How can a small helical protein hold on to a surface where oily side chains, charged groups and the polar backbone of strands lie side by side? Whatever it covers must give up contact with water, and the binder has to offer something in exchange. Here the surface belongs to an endonuclease, possibly a single domain of it, and the binder is a 65-residue minibinder.

Target sequence: MVRQRFVYENGKLLYRHKAGRMPVGASAGTKHRKGYVQININGKFYQRSRLVWEYHNGPIPEGFEVDHINAVRDDDRIENLQLISHRDNVLKGGIQTGRSHNKSGFTGVFWNKQRNKYQAGITIDSVYIYLGLYPTAQEASLARKRYEKEVDWILLK

Starting binder sequence: SKMKERTARIAFQILLMLVFKPAGKNGEFSEELKKKVKKISDDYPDPEEKFNLVEKLLMEEDAKQ

A model of the two together, with the target as the first chain:
């Protein structure tokens, strides 16, 4: 359904067909107050990030949300999107873990296509914290685990 | 959107640890970068602004490698 309406290009969805006043090839969506981009389809609003995910991966499983790995809410490039469960999105002692589906297999690690390296990160209270780029997923995962431990220390102080 | 102040302080502290107490094989960041991070830490009272400035600096530095 998403592919019938749009073509994906570098985080944007371009119309395949004229949609009202929007010509073929125009970029769909409007940035809203909270920084997310929304697309109006037949009078109903959809988050562009969710449509980009579905474009590439199919339906979003129940209990999951699309999350921006770098925390930039209008950066809907597929490599910047991950699924996170509603449980993982709940703050427990100020720590929130993110997961990458169908990418690295390691929590908080994803492939950064622009840099050709694995990016490590940790999310706290919906704030993504960049932990660096690493040549292997294992090194990125180890780095994240070390800083997870330090976060626990900080929260106990 | 605006971070909670406590969250911004924790986020900035994590970046400071990354810069000044690196773990594993990441190696040390340059003394030039450490000076820039220290200057940001000293010159900006707002923890969210400090975090954003340092994160950008680290991403730019890693892109050079």

All structures and binding outcomes here come from computed models of the complex, not from measurements. Each mutant is made from, and compared with, the best design so far, called the reference.

Q: Binder Glu55, in helix 3, lies against target Tyr130 and hydrogen-bonds to its backbone. What consequence does E55P have for binding?

A: Predicted binding becomes far weaker, and the starting design remains the reference. The mutant cannot be placed reliably on the target. Proline cannot supply the side-chain hydrogen bond and tends to disrupt helices, so both effects may contribute.

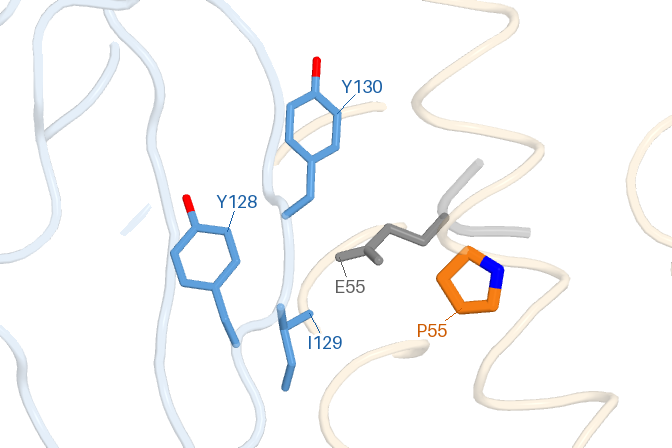
E55P overlaid on the reference pose near target Tyr128, Ile129 and Tyr130, with the old side chain gray, the new one orange and target residues blue. Only one of the repeated predictions is pictured each time, with dashes for its possible hydrogen bonds; some don't hold up in repeat predictions, and the text doesn't count them.

Q: Binder Lys56, also in helix 3, has no steady partner on the target. Does K56R improve affinity?

A: No, predicted affinity is steady, and the mutation is not kept. The binder shifts, bringing Arg56 near target Lys92, while binder Asn26 gains a hydrogen bond to the backbone of target Leu133. Repulsion between the positive charges may offset that gain.

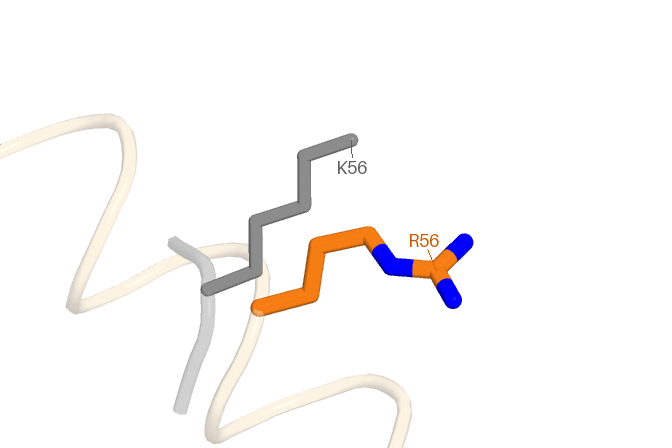
K56R, with no target residue near enough to be drawn.

Q: Binder Ile14, in helix 1, touches target Ile129 and Val151. Would the binder bind better or worse after I14V?

A: Neither, it is expected to be similar, so the reference stands. Valine, one carbon smaller, keeps Ile129 but loses Val151, which suggests that this contact alone is worth little.

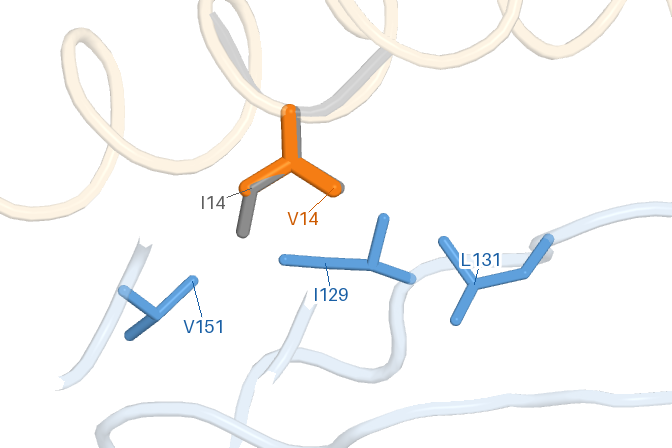
I14V in the mutant's pose, with target Ile129, Leu131 and Val151.

Q: E55Q replaces the binder glutamate that bonds to the backbone of target Tyr130 with its neutral amide counterpart. What does this do to binding?

A: Predicted binding becomes far stronger, and this mutant becomes the reference. In a shifted pose, Gln55 hydrogen-bonds to the backbone of both target Tyr128 and Tyr130 and rests against Ile129 and Tyr130. An amide both donates and accepts hydrogen bonds, whereas a carboxylate only accepts, so glutamine probably matches the strand's carbonyl and NH groups better.

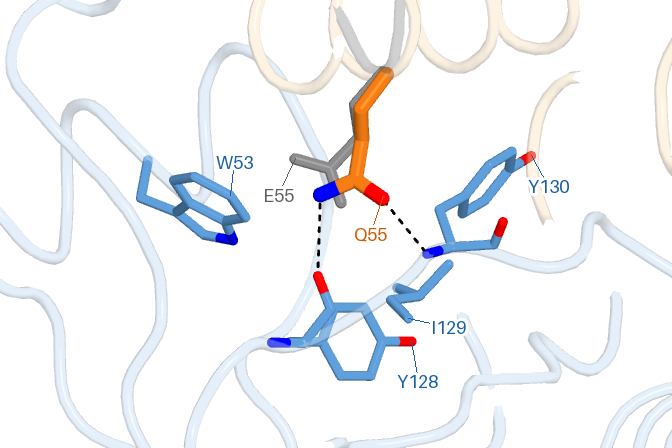
E55Q in the mutant's pose, with target Trp53, Tyr128, Ile129 and Tyr130.

Q: Binder Gln55 now bridges the backbone of target Tyr128 and Tyr130. Does Q55M, which brings a nonpolar side chain of similar length, improve affinity?

A: No, predicted affinity drops sharply, and Gln55 stays. No trustworthy arrangement of the complex emerges. Methionine suits a helix but lacks the amide, so the position seems to need hydrogen bonding more than bulk.

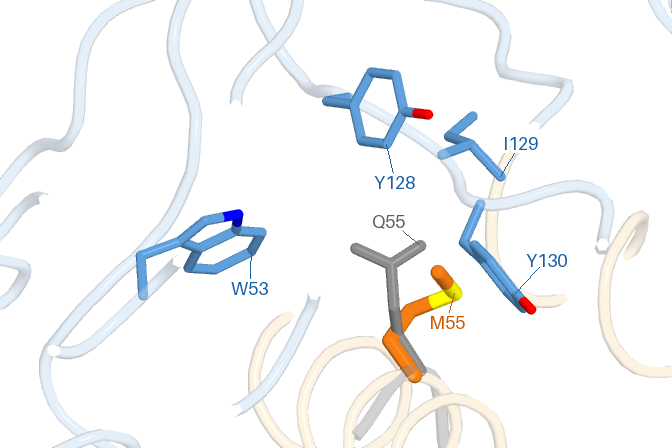
Q55M overlaid on the reference pose, with target Trp53, Tyr128, Ile129 and Tyr130.

Q: Lys25, in a binder loop, touches target Leu133 and Tyr134 and hydrogen-bonds to the Leu133 backbone. Would binding be better or worse after K25Y?

A: Neither, according to the prediction, and the reference is retained. Tyr25 gives up the hydrogen bond and lies against target Tyr134 and Glu139, possibly an even trade.

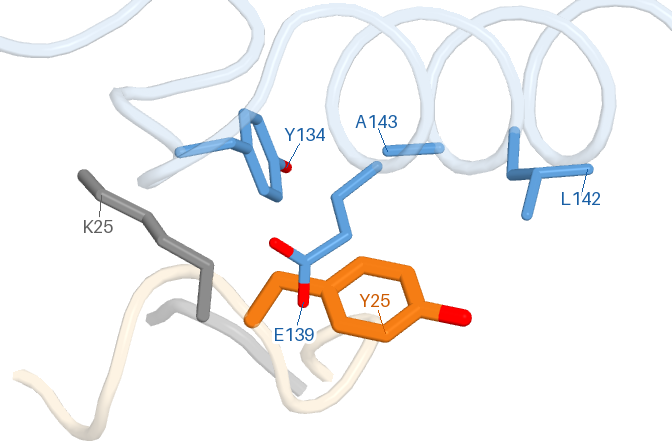
K25Y in the mutant's pose, with target Tyr134, Glu139, Leu142 and Ala143.

Q: K25A trims the same binder lysine, beside target Leu133 and Tyr134, to a methyl group. What is the consequence for binding?

A: Essentially none is predicted, so Lys25 stays. Ala25 only grazes target Glu139. Since lysine, tyrosine and alanine fare alike, this side chain probably contributes little.

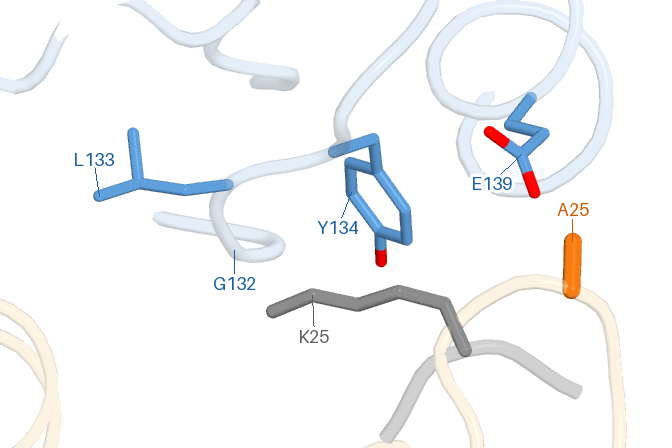
K25A, with target Gly132, Leu133, Tyr134 and Glu139.

Q: With Gln55 in place, binder Ile14 touches target Tyr147 as well as Ile129 and Val151. Does I14V improve affinity in this setting?

A: No, modelled affinity holds steady, and valine is not adopted. Val14 retains only Ile129, so isoleucine's extra reach again appears to add little.

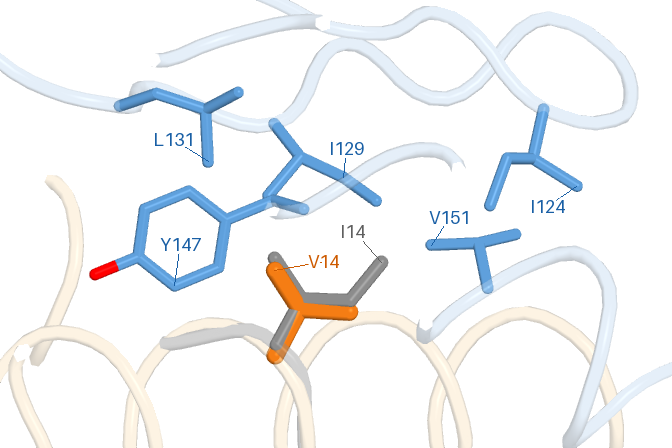
I14V, with target Ile124, Ile129, Leu131, Tyr147 and Val151.

Q: Binder Ile14 meets target Ile129, Tyr147 and Val151, while binder Phe29, in a loop, has no consistent target contact. Would the binder bind better or worse after I14F+F29Y?

A: Better, by prediction, and both mutations enter the reference. Phe14 keeps the old partners and adds target Ile122, Ile124, Leu131, Glu148 and Trp153, while Tyr29 just brushes target Tyr130. Nearby, binder Ile10 moves from target Ile154 to Trp153, and binder Gln13 gains a hydrogen bond to the backbone of target Asp152. The phenyl ring plausibly fills a largely hydrophobic pocket that isoleucine and valine leave partly empty, but neither mutation is tested alone, so the credit belongs to the pair.

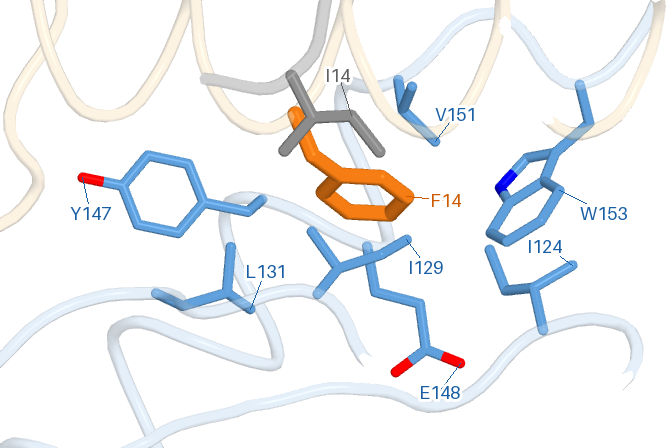
I14F, with target Ile124, Ile129, Leu131, Tyr147, Glu148, Val151 and Trp153.

Q: Binder Met59, in helix 3, leans on target Tyr130. What effect does M59V have on binding?

A: Computed binding is about the same, and Met59 is kept. Valine still reaches Tyr130, so a shorter nonpolar group apparently suffices for that contact.

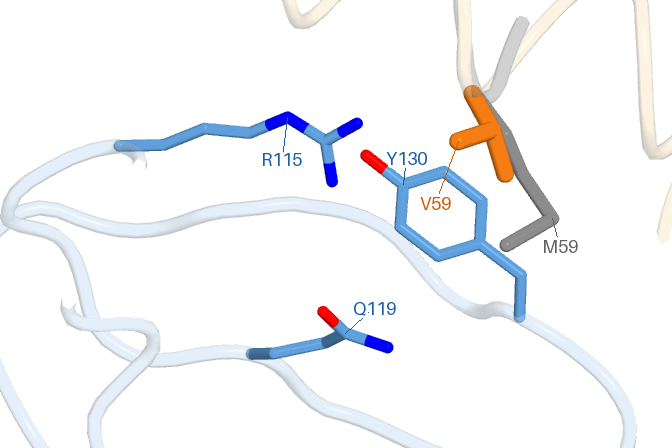
M59V, with target Arg115, Gln119 and Tyr130.

Q: Binder Met17, in helix 1, lies across target Tyr147, Glu150 and Val151. Does M17K raise affinity?

A: No, predicted affinity drops, and the reference stands. Lys17 forms a salt bridge with Glu150 and still touches Tyr147, but it loses Val151 and sits near the positive target Arg146. The pose shifts, and binder Gln13 loses its bond to target Asp152. Repulsion and lost nonpolar contact probably outweigh the salt bridge.

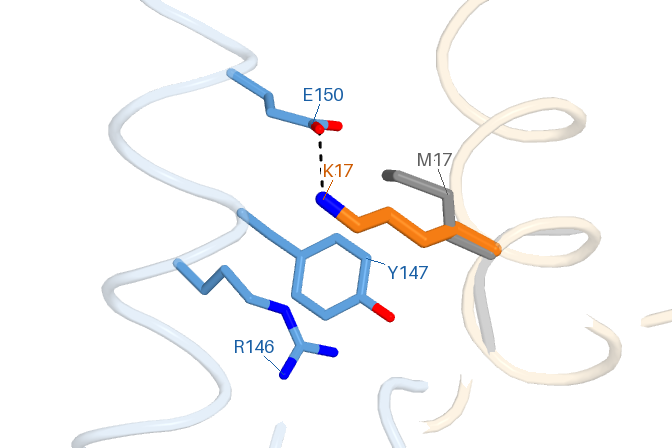
M17K in the mutant's pose, with target Arg146, Tyr147 and Glu150.

Q: Binder Leu18, in helix 1, nestles among target Tyr130, Leu131, Gly132 and Tyr147, and the backbone of binder Ala63, in helix 3, hydrogen-bonds to target Arg115. Is binding better or worse after L18Q+A63Q?

A: Worse in the model, and neither mutation is kept. Gln18 hydrogen-bonds to the backbone of Tyr130 and Gly132 and still touches Leu131, but loses Tyr147. Gln63 only skims target Gln114 and Arg115. The new bonds may not repay the cost of burying a polar group in leucine's place, although the change at position 63 could also be responsible.

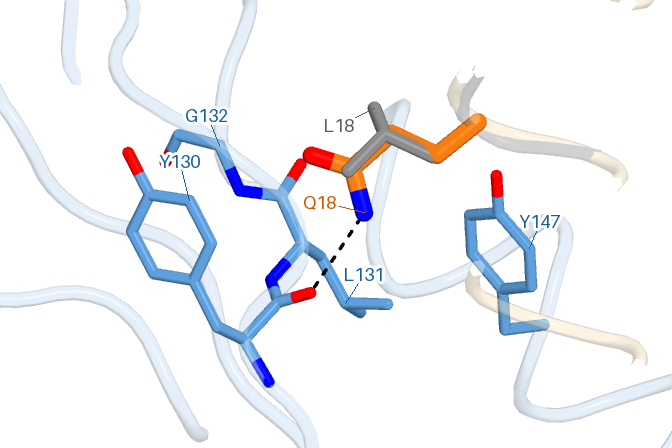
L18Q in the mutant's pose, with target Tyr130, Leu131, Gly132 and Tyr147.

Q: In helix 1, binder Arg6 has no stable target partner, while Phe14 occupies the pocket whose lining includes target Ile129, Tyr147 and Trp153. What consequence does R6I+F14N have?

A: Predicted binding becomes far weaker, leaving the reference as it is. The binder shifts, Ile6 meets target Ile154, and Asn14 keeps only Tyr147. A small polar side chain likely suits this oily pocket poorly, though the effects of the two mutations cannot be separated.

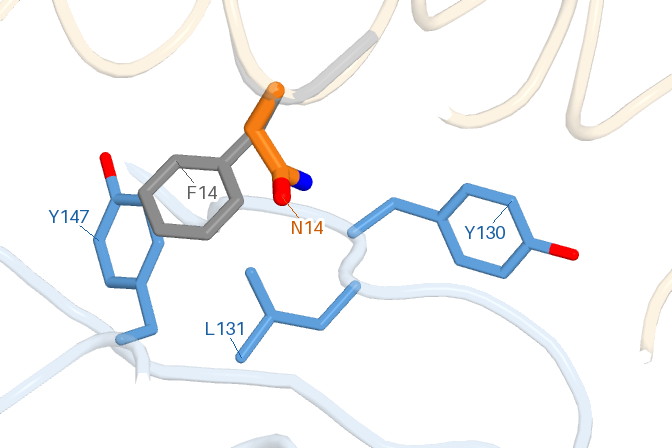
F14N in the mutant's pose, with target Tyr130, Leu131 and Tyr147.

Q: R6V changes only binder Arg6, which makes no lasting contact with the target in the reference. Does it improve affinity?

A: No, computed affinity falls, and Arg6 stays. Val6 has no steady partner either, so direct contacts do not explain the result. Binder Gln13 loses its hold on target Val151 and Asp152, perhaps because valine, a poorer helix former, unsettles helix 1.

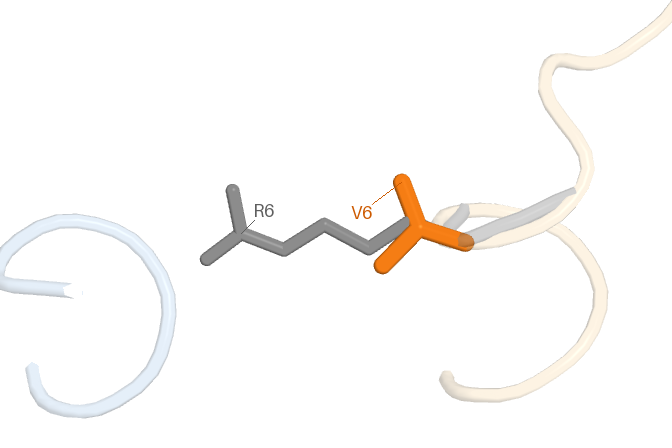
R6V in the mutant's pose, with no target residue near enough to be drawn.

Q: Binder Lys56 still lacks a regular target contact, but the reference now carries E55Q+I14F+F29Y. Would it bind better or worse after K56R?

A: Better, the prediction says, and this mutant becomes the reference. Arg56 lies against Ile78 and Glu79 in a target loop. Binder Met59 also reaches target Trp53, and the backbone of binder Lys21 hydrogen-bonds to target Tyr147. The same mutation is neutral in the starting design, where it approaches target Lys92, so the intervening changes probably position arginine among more suitable neighbours.

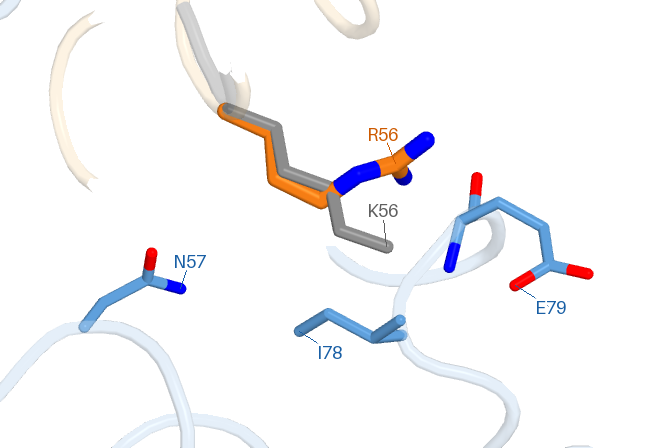
K56R in the mutant's pose, with target Asn57, Ile78 and Glu79.

Q: Binder Phe51, in helix 3, covers target Val127 and Ile129. What does F51V do to binding?

A: Predicted binding becomes far weaker, and Phe51 is retained. Val51 makes no sustained target contact, and binder Arg6 and Arg56 lose their links to target Trp153 and Glu79, respectively. Valine is hydrophobic too, but seems too short to reach the strand.

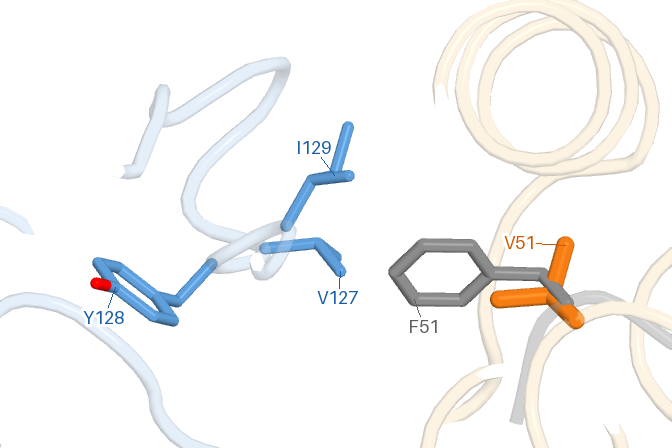
F51V, with target Val127, Tyr128 and Ile129.

The best design overall carries I14F+F29Y+E55Q+K56R. Its interface is modelled with confidence, and it is predicted to bind far better than the start.

Final binder sequence: SKMKERTARIAFQFLLMLVFKPAGKNGEYSEELKKKVKKISDDYPDPEEKFNLVQRLLMEEDAKQ

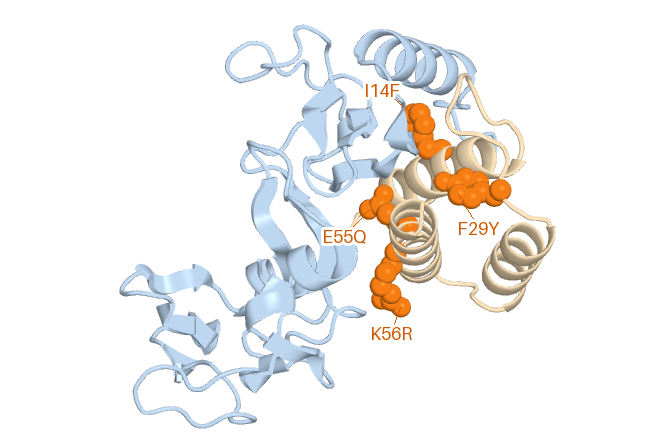
The whole final complex, with the target pale blue, the binder pale orange and the side chains that differ from the start as orange spheres.

The predictions favor a binder that satisfies both the backbone and the side chains of the target strand from Val127 to Tyr130. At binder position 55 they favor glutamine, whose amide bonds to that backbone, and at 51 a large hydrophobic group such as phenylalanine to cover target Val127 and Ile129. Along binder helix 1 they favor a nonpolar face: Phe14 in the pocket, tested only together with Tyr29, and Met17 and probably Leu18 against target Tyr147. Arginine is preferred at binder position 56 once the other mutations are present, and is worth keeping at 6. Positions 25 and 59 tolerate the replacements tried.

The predictions argue against proline or methionine at binder position 55, valine at 51 or 6, and lysine at 17 beside target Arg146. Polar amides at 14 and 18 also look unfavorable, although that evidence comes only from double mutants.